Substitutions in a minibinder against a flavodoxin-like domain

The chemical problem at this site is to cover a mixed surface, where aromatic rings lie among polar loops and charged helical side chains. A binder has to bury the rings while leaving the polar groups access to water or a hydrogen-bonding partner. The target is a flavodoxin-like domain-containing protein from a Patescibacteria bacterium, and the binder is a helical protein of 89 residues. Every structure and outcome here is computed, and no affinity has been measured.

Target: MNIKIIYETQNGTTQYVAEVIQKQLRESGHEAILHSVKYDGMQPSLEGIDLVLFGGPTYDDGKLEKTLREFIDVYSPDLSRHKVAVFGLGNKTYPQFCVAADILEAWVKSKGGRLVVESLRVDGFPDHLEKISEYVQSLIKIS

Starting binder: QTEAEELKEDPAGVILKLNLKDVGFSPKQQEEMFKFINERGIDPKELFEKMSKLSEKDKKEIAEKVQGNPDISAEEVGKIVMDILERNQ

Backbone model:
């Protein structure tokens, strides 16, 4: 599969998760490309992409990261022809856990996308490699 | 030698490296910061957590002070960061 991982990060944690996902997909024989909204632009092309991932952090106020929120306001793809998956980072000490994943899921559906696997929701510091690996294995199985 | 490199290879070290890059540290400044961490036995995860709570103004101040010294040592970069972290506690 040709896979694009579109993400944003503020403190490096979401970027780390995105890089681990990319590495494991490549080890399984897939093409996986990272796209940072902040550095690579707000209008990523999905041409030739089989699976697109969207990922982002939740802030302590239960909101999606500001740059990623701006991105979903201006980026208006037709996702009806793509396989889509979501990952989010959150903290169970907040009133609502991992709101970033919920917002991204709703936005994907609003663009005609269908989520092909259960979204990854990482609690706190992203050193839970087993959970990330389980998510990647679910992605590989859809091929 | 290898202790600083080993810290970069574990998840906490990798995440801290990515955080320092986002703050504005050059590769050399990142190396000096990891030397400081190793010399003082500072837990990279604890340092990352404290740095993640810094305001954008504080991050910018760190970047400006670090960038103002092109030959910055581990002690110098560490002092800049720890002084600003202490000020917020």
């Amino acid at each position: 599969m040709n896979i694009k991982i579109i993400y944003e990060t503020q403190n490096g944690t979401t970027q780390y998760v995105a890089e681990v996902i990319q590495k494991q997909l490549r080890e399984s024989g897939h093409e996986a490309i990272l796209h940072s909204v902040k550095y690579d632009g707000m209008q990523p092309s999905l041409e030739g992409i089989d699976l697109v991932l969207f990922g982002g952090p939740t802030y302590d106020d239960g909101k999606l990261e500001k740059t990623l929120r701006e991105f979903i306001d201006v980026y208006s793809p037709d996702l009806s022809r793509h396989k889509v998956a979501v990952f989010g980072l959150g903290n169970k000490t907040y009133p609502q856990f991992c709101v970033a994943a919920d917002i991204l899921e709703a936005w994907v559906k609003s663009k005609g996308g269908r989520l092909v696997v259960e979204s990854l929701r990482v609690d706190g510091f992203p050193d839970h490699l087993e959970k990330i690996s389980e998510y990647v294995q679910s992605l590989i199985k859809i091929s | 030698q290898t202790e600083a490199e080993e810290l970069k290879e574990d998840p906490a070290g990798v995440i801290l490296k990515l955080n320092l890059k986002d703050v504005g540290f050059s590769p050399k400044q990142q190396e000096e910061m990891f030397k400081f961490i190793n010399e003082r036995g500072i837990d990279p995860k604890e340092l990352f957590e404290k740095m993640s709570k810094l305001s954008e103004k504080d991050k910018k101040e760190i970047a400006e002070k670090v960038q103002g010294n092109p030959d910055i040592s581990a002690e110098e970069v560490g002092k800049i960061v720890m002084d600003i972290l202490e000020r917020n506690q």

At the start, binder helix 2 lies across target Y16 and F125, while helix 4 meets target N11, T13 and F125. Each mutant is made from the reference, the best design so far, and compared with it. Substitutions always refer to the binder.

Mutant 1. I15->S/L18->F changes helix 2, where I15 packs on target Y16, F125 and P126, and L18 on target Q15 and Y16. The predicted effect on binding is unfavorable. The mutant has no reliable docked pose. Serine may leave a hydrophobic gap and phenylalanine may crowd its neighbors, but their effects cannot be separated.

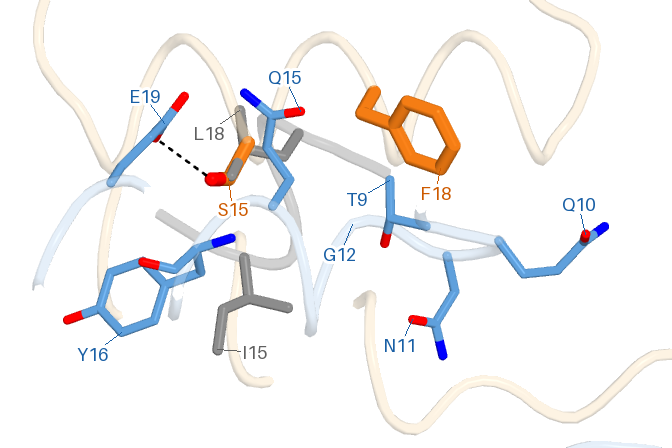
I15->S/L18->F near target Q15, Y16 and E19, with old side chains gray, new ones orange and target residues blue. Dashes in these pictures mark polar contacts in a single prediction; the text counts only contacts that most of the models share.

Mutant 2. A12->W/L18->V replaces an alanine that touches target F125 and the leucine against target Q15 and Y16. The pair leaves the predicted hold on the target looser than the reference's. No trustworthy complex emerges. Tryptophan could be too large and valine too short, and either might suffice.

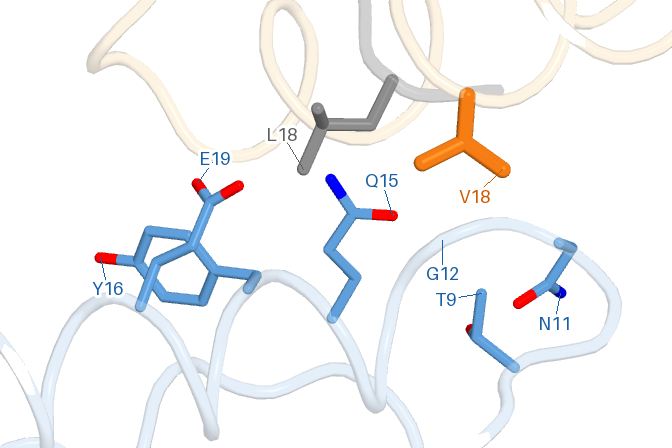
L18->V beside target Q15, Y16 and E19.

Mutant 3. I15->F/D22->T alters the isoleucine between target Y16 and F125, along with the helix 2 aspartate that forms a salt bridge to target K38. The modelled interface becomes weaker. The binder's placement is uncertain. Threonine cannot keep the salt bridge, and a rigid ring may fit poorly between the target's aromatics.

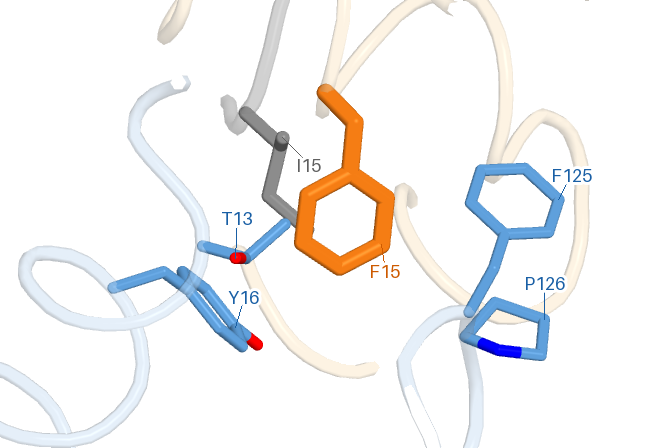
I15->F among target T13, Y16, F125 and P126.

Mutant 4. L7->I/F48->W changes a helix 1 leucine with no steady target contact and a helix 4 phenylalanine resting on target N11, T13 and F125. Predicted affinity rises above the reference, and both substitutions are carried forward. I7 now packs on target Y16 and V20. W48 keeps the old ring's contacts and adds a hydrogen bond to the target N11 backbone, while binder N19 loses its own bond to that backbone. An indole offers both a broad face and an NH donor, which plausibly suits this loop, although I7 may contribute as well.

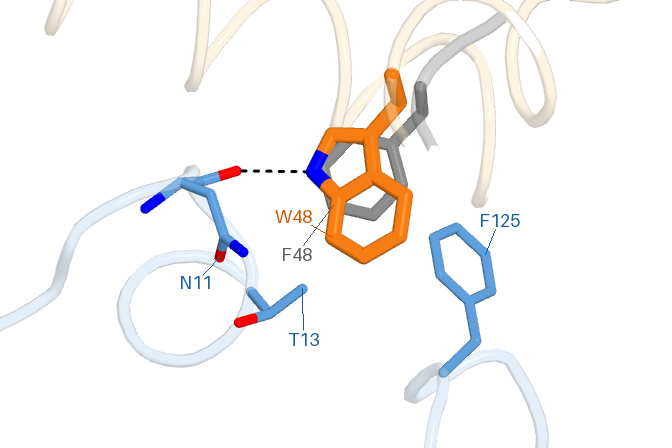
F48->W against target N11, T13 and F125.

Mutant 5. I15->F/K45->F replaces I15, now touching target T13, Y16, F125 and P126, and the helix 4 lysine lying against target F125. The binder is predicted to rank far below the reference. It finds no convincing pose. Both mutants containing F15 lose ground, which suggests crowding there, but neither tests it alone.

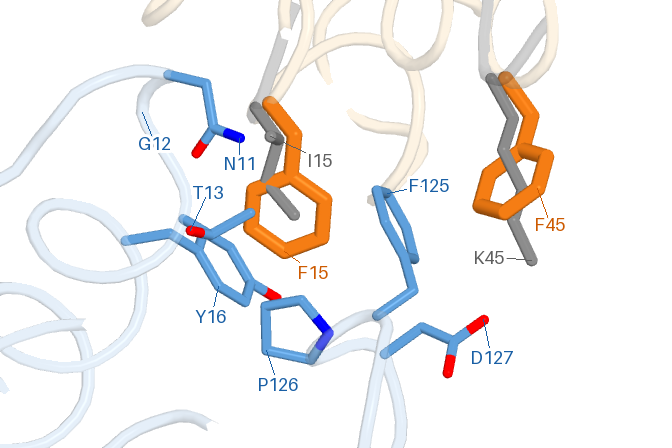
I15->F/K45->F laid onto the earlier design's pose, near target T13, Y16 and F125.

Mutant 6. L18->V shortens the side chain that meets target Q15, Y16 and E19. The computed effect is strongly unfavorable. Docking becomes unreliable with this substitution alone. Valine probably fails to reach the surface leucine covers, and its beta branch is less suited to a helix.

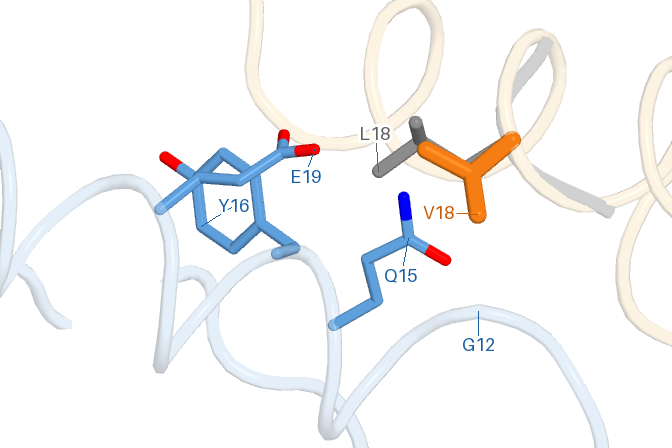
L18->V facing target G12, Q15, Y16 and E19.

Mutant 7. D22->R/K45->Y replaces the aspartate that pairs with target K38 and hydrogen-bonds to target Y39, plus the lysine on target F125. The predicted hold is tighter, and this becomes the reference. R22 forms a salt bridge with target E8, packs on target T9 and Y39, and hydrogen-bonds to target Q15 and S36. Y45 still contacts target F125. Arginine's reach and multiple donors seem to fit this polar patch, though ring packing by Y45 could share the credit.

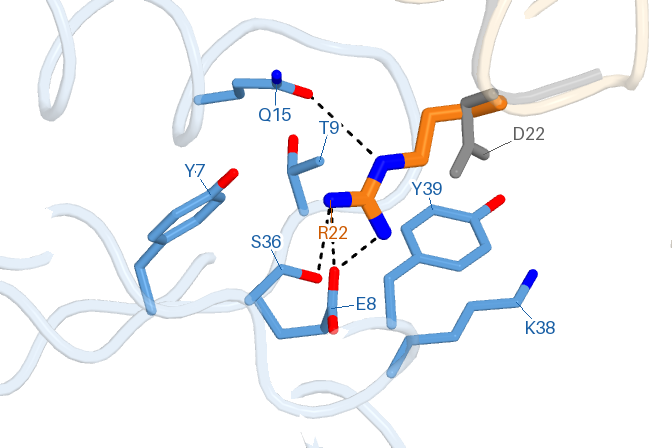
D22->R near target E8, T9, Q15, S36, K38 and Y39.

Mutant 8. L18->F enlarges the residue against target Q15 and Y16. The interface is expected to become much weaker. No dependable pose remains. Since the smaller valine also fares badly, the position appears to need leucine's shape as well as its hydrophobicity.

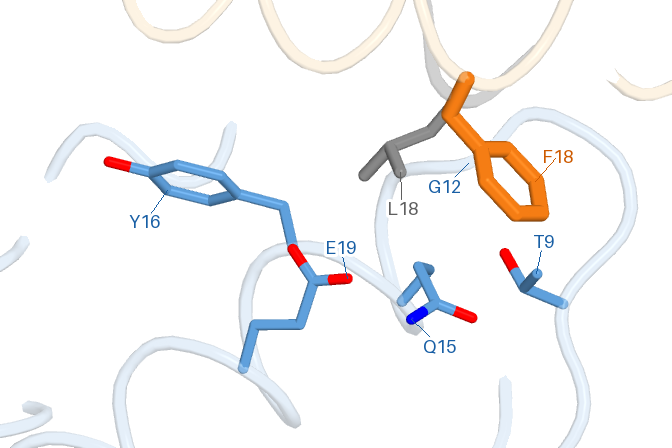
L18->F beside target Q15, Y16 and E19.

Mutant 9. L18->K/R22->Y exchanges the leucine on target Q15 and Y16 and the arginine paired with target E8. Predicted affinity sinks far below the reference. The model cannot place the binder with confidence. Lysine brings charge into a packing position and tyrosine gives up the salt bridge, so either could be responsible.

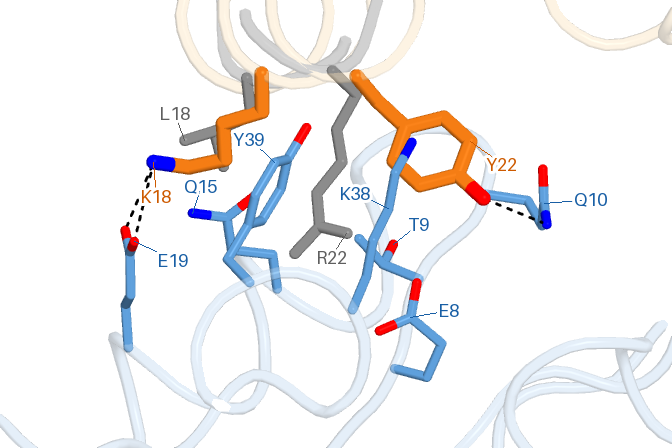
L18->K/R22->Y near target E8, Q15, E19 and Y39.

Mutant 10. I7->S/A12->L changes I7, which packs on target Y16 and makes a backbone hydrogen bond with it, and A12, beside target F125. The binder likely ranks far below the reference. S7 only grazes target K23, L12 stays against target F125, and binder K59 gains a hydrogen bond to the target Q10 backbone. Uncovering target Y16 is a plausible cost, though the bulk of L12 may also shift the fit.

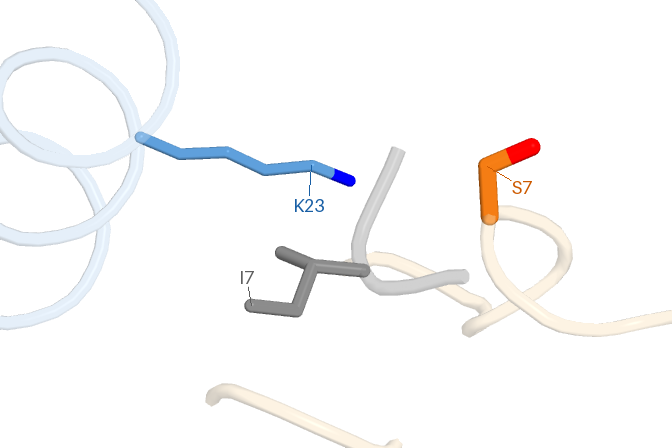
I7->S near target K23, with the old binder laid onto the new pose.

Mutant 11. P11->M replaces the helix 2 proline that touches target Y16 and D127. The prediction for binding is unfavorable. Yet M11 keeps those contacts and reaches target F125, P126 and L129, and binder K8 gains a salt bridge to target D127. The contacts do not explain the loss; proline's rigidity may help shape this end of the helix.

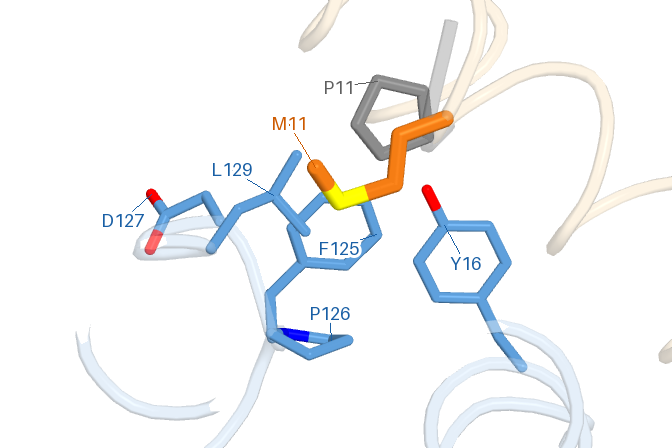
P11->M among target Y16, F125, P126, D127 and L129.

Mutant 12. E5->D/K21->L alters two peripheral residues: E5 in helix 1 brushes target K23, and K21 in helix 2 brushes target Y39. The computed hold is far looser. The pose is no longer well defined, which such marginal contacts do not account for. Aspartate's lower helix propensity is one possible cause.

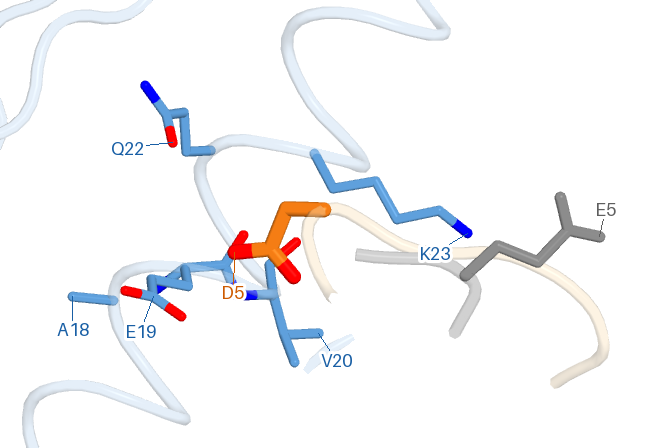
E5->D laid onto the earlier design's pose, near target E19, V20 and K23.

Mutant 13. A12->Q lengthens the small side chain facing target F125. The modelled interface becomes much weaker. No credible docking results. Together with the tryptophan and leucine mutants, each of which carries another substitution, this suggests little room beyond a methyl group.

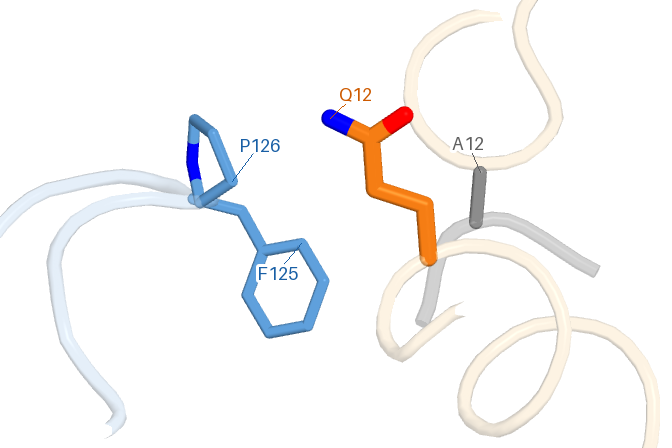
A12->Q next to target F125 and P126.

Mutant 14. Y45->M/W48->Q removes the helix 4 rings that lie against target F125, including the indole bonded to the target N11 backbone. Expected affinity falls far below the reference. The binder has no settled position. Flexible side chains probably cover target F125 less well, but the loss cannot be assigned to either one.

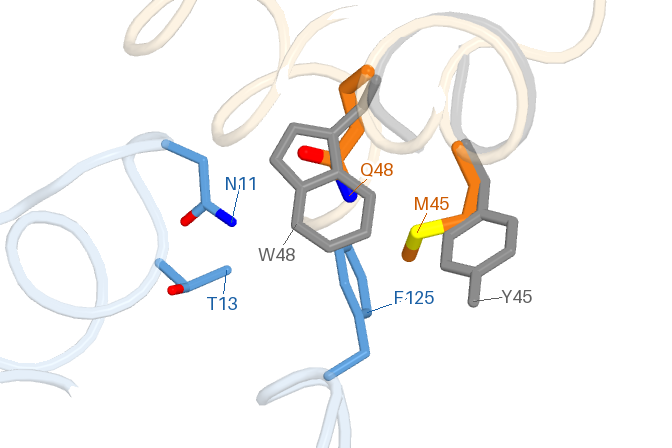
Y45->M/W48->Q laid onto the earlier design's pose, by target N11, T13 and F125.

Mutant 15. W48->N changes only the tryptophan spanning target N11, T13 and F125. The binder is predicted to rank far below the reference. Its placement is again doubtful. Asparagine can donate a hydrogen bond, so what it lacks is probably the indole's reach and packing surface.

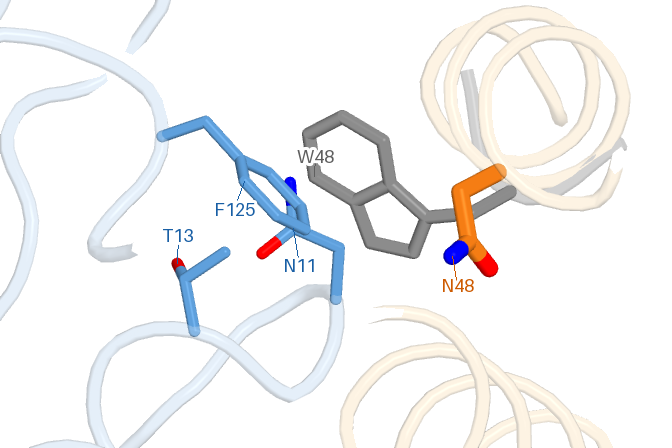
W48->N laid onto the earlier design's pose, by target N11, T13 and F125.

Mutant 16. K8->Y replaces a helix 1 lysine in only faint contact with target Y16 and L129. The predicted effect is strongly favorable, and the mutant becomes the reference. Y8 packs on target K23 and L129, and binder I7 also gains contact with target K23. The ring likely fills space between the leucine and the lysine's hydrocarbon stem, and removing a positive charge near target K23 may help too.

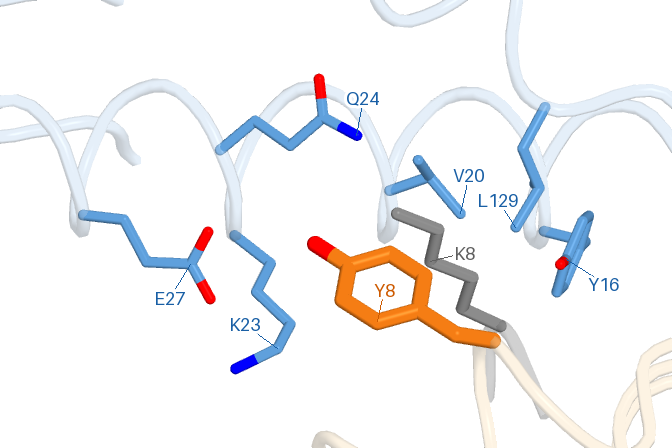
K8->Y among target Y16, V20, K23 and L129.

Mutant 17. V14->E/R22->K changes the helix 2 valine on target Y16 and the arginine that engages target E8, T9, S36 and Y39. The predicted hold is much looser. No reliable complex forms in the model. Glutamate may bury a charge against the tyrosine, while lysine keeps arginine's charge but lacks its flat array of donors.

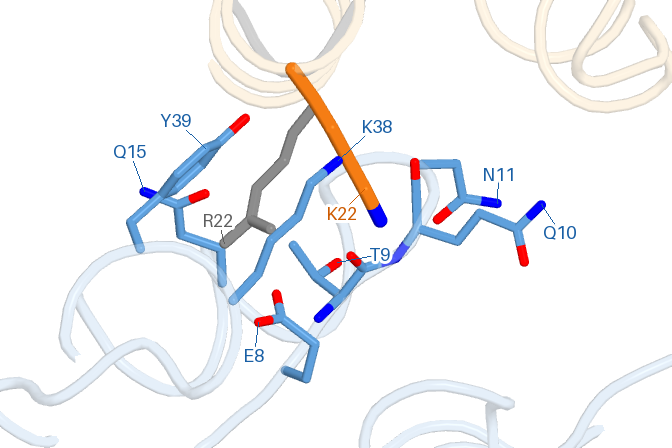
R22->K laid onto the earlier design's pose, near target E8, T9 and Y39.

Mutant 18. I15->L/R22->T replaces the isoleucine against target T13, Y16, F125 and P126, and the arginine bridging to target E8. The computed interface becomes far weaker. The docking is too uncertain to read contacts from. Threonine is neutral and probably too short to reach target E8, so leucine's own effect remains unknown.

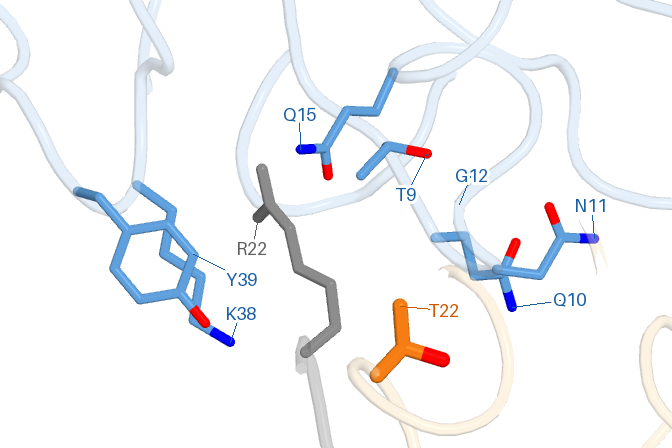
R22->T near target T9, Q15, K38 and Y39.

The best design overall is mutant 16, which carries L7->I/K8->Y/D22->R/K45->Y/F48->W. It has a confidently modelled interface and is predicted to bind far better than the starting design.

Final binder: QTEAEEIYEDPAGVILKLNLKRVGFSPKQQEEMFKFINERGIDPYELWEKMSKLSEKDKKEIAEKVQGNPDISAEEVGKIVMDILERNQ

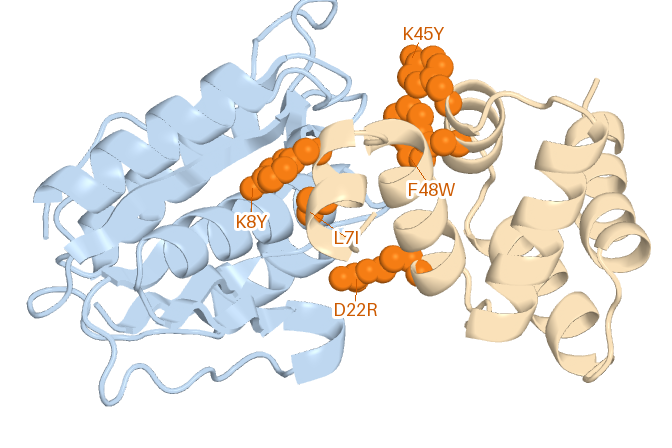
The whole final complex, with the target pale blue, the binder pale orange and the side chains that differ from the start as orange spheres.

For this target, the predictions favor closely fitted nonpolar side chains around its Y16 and F125. On binder helix 2, that means proline at 11, alanine at 12 and leucine at 18, each supported by single substitutions. Binder V14 and I15 belong to the same packing surface, though they are only changed in pairs. On helix 1, isoleucine at 7 covers target Y16 and V20, and tyrosine at 8 extends the interface over target K23 and L129.

On helix 4, the predictions favor tryptophan at 48, which packs on target F125 and bonds to the target N11 backbone, with tyrosine at 45 alongside. At the polar edge, they favor arginine at binder position 22, reaching target E8 and S36. The individual shares of Y45 and R22 are unresolved.

The models argue against enlarging binder A12, resizing L18, or trading W48 for a small polar residue. Less directly, they disfavor polar or charged side chains against target Y16 and a ring at binder position 15. Extra contacts alone do not ensure better predicted binding, as methionine at binder position 11 shows.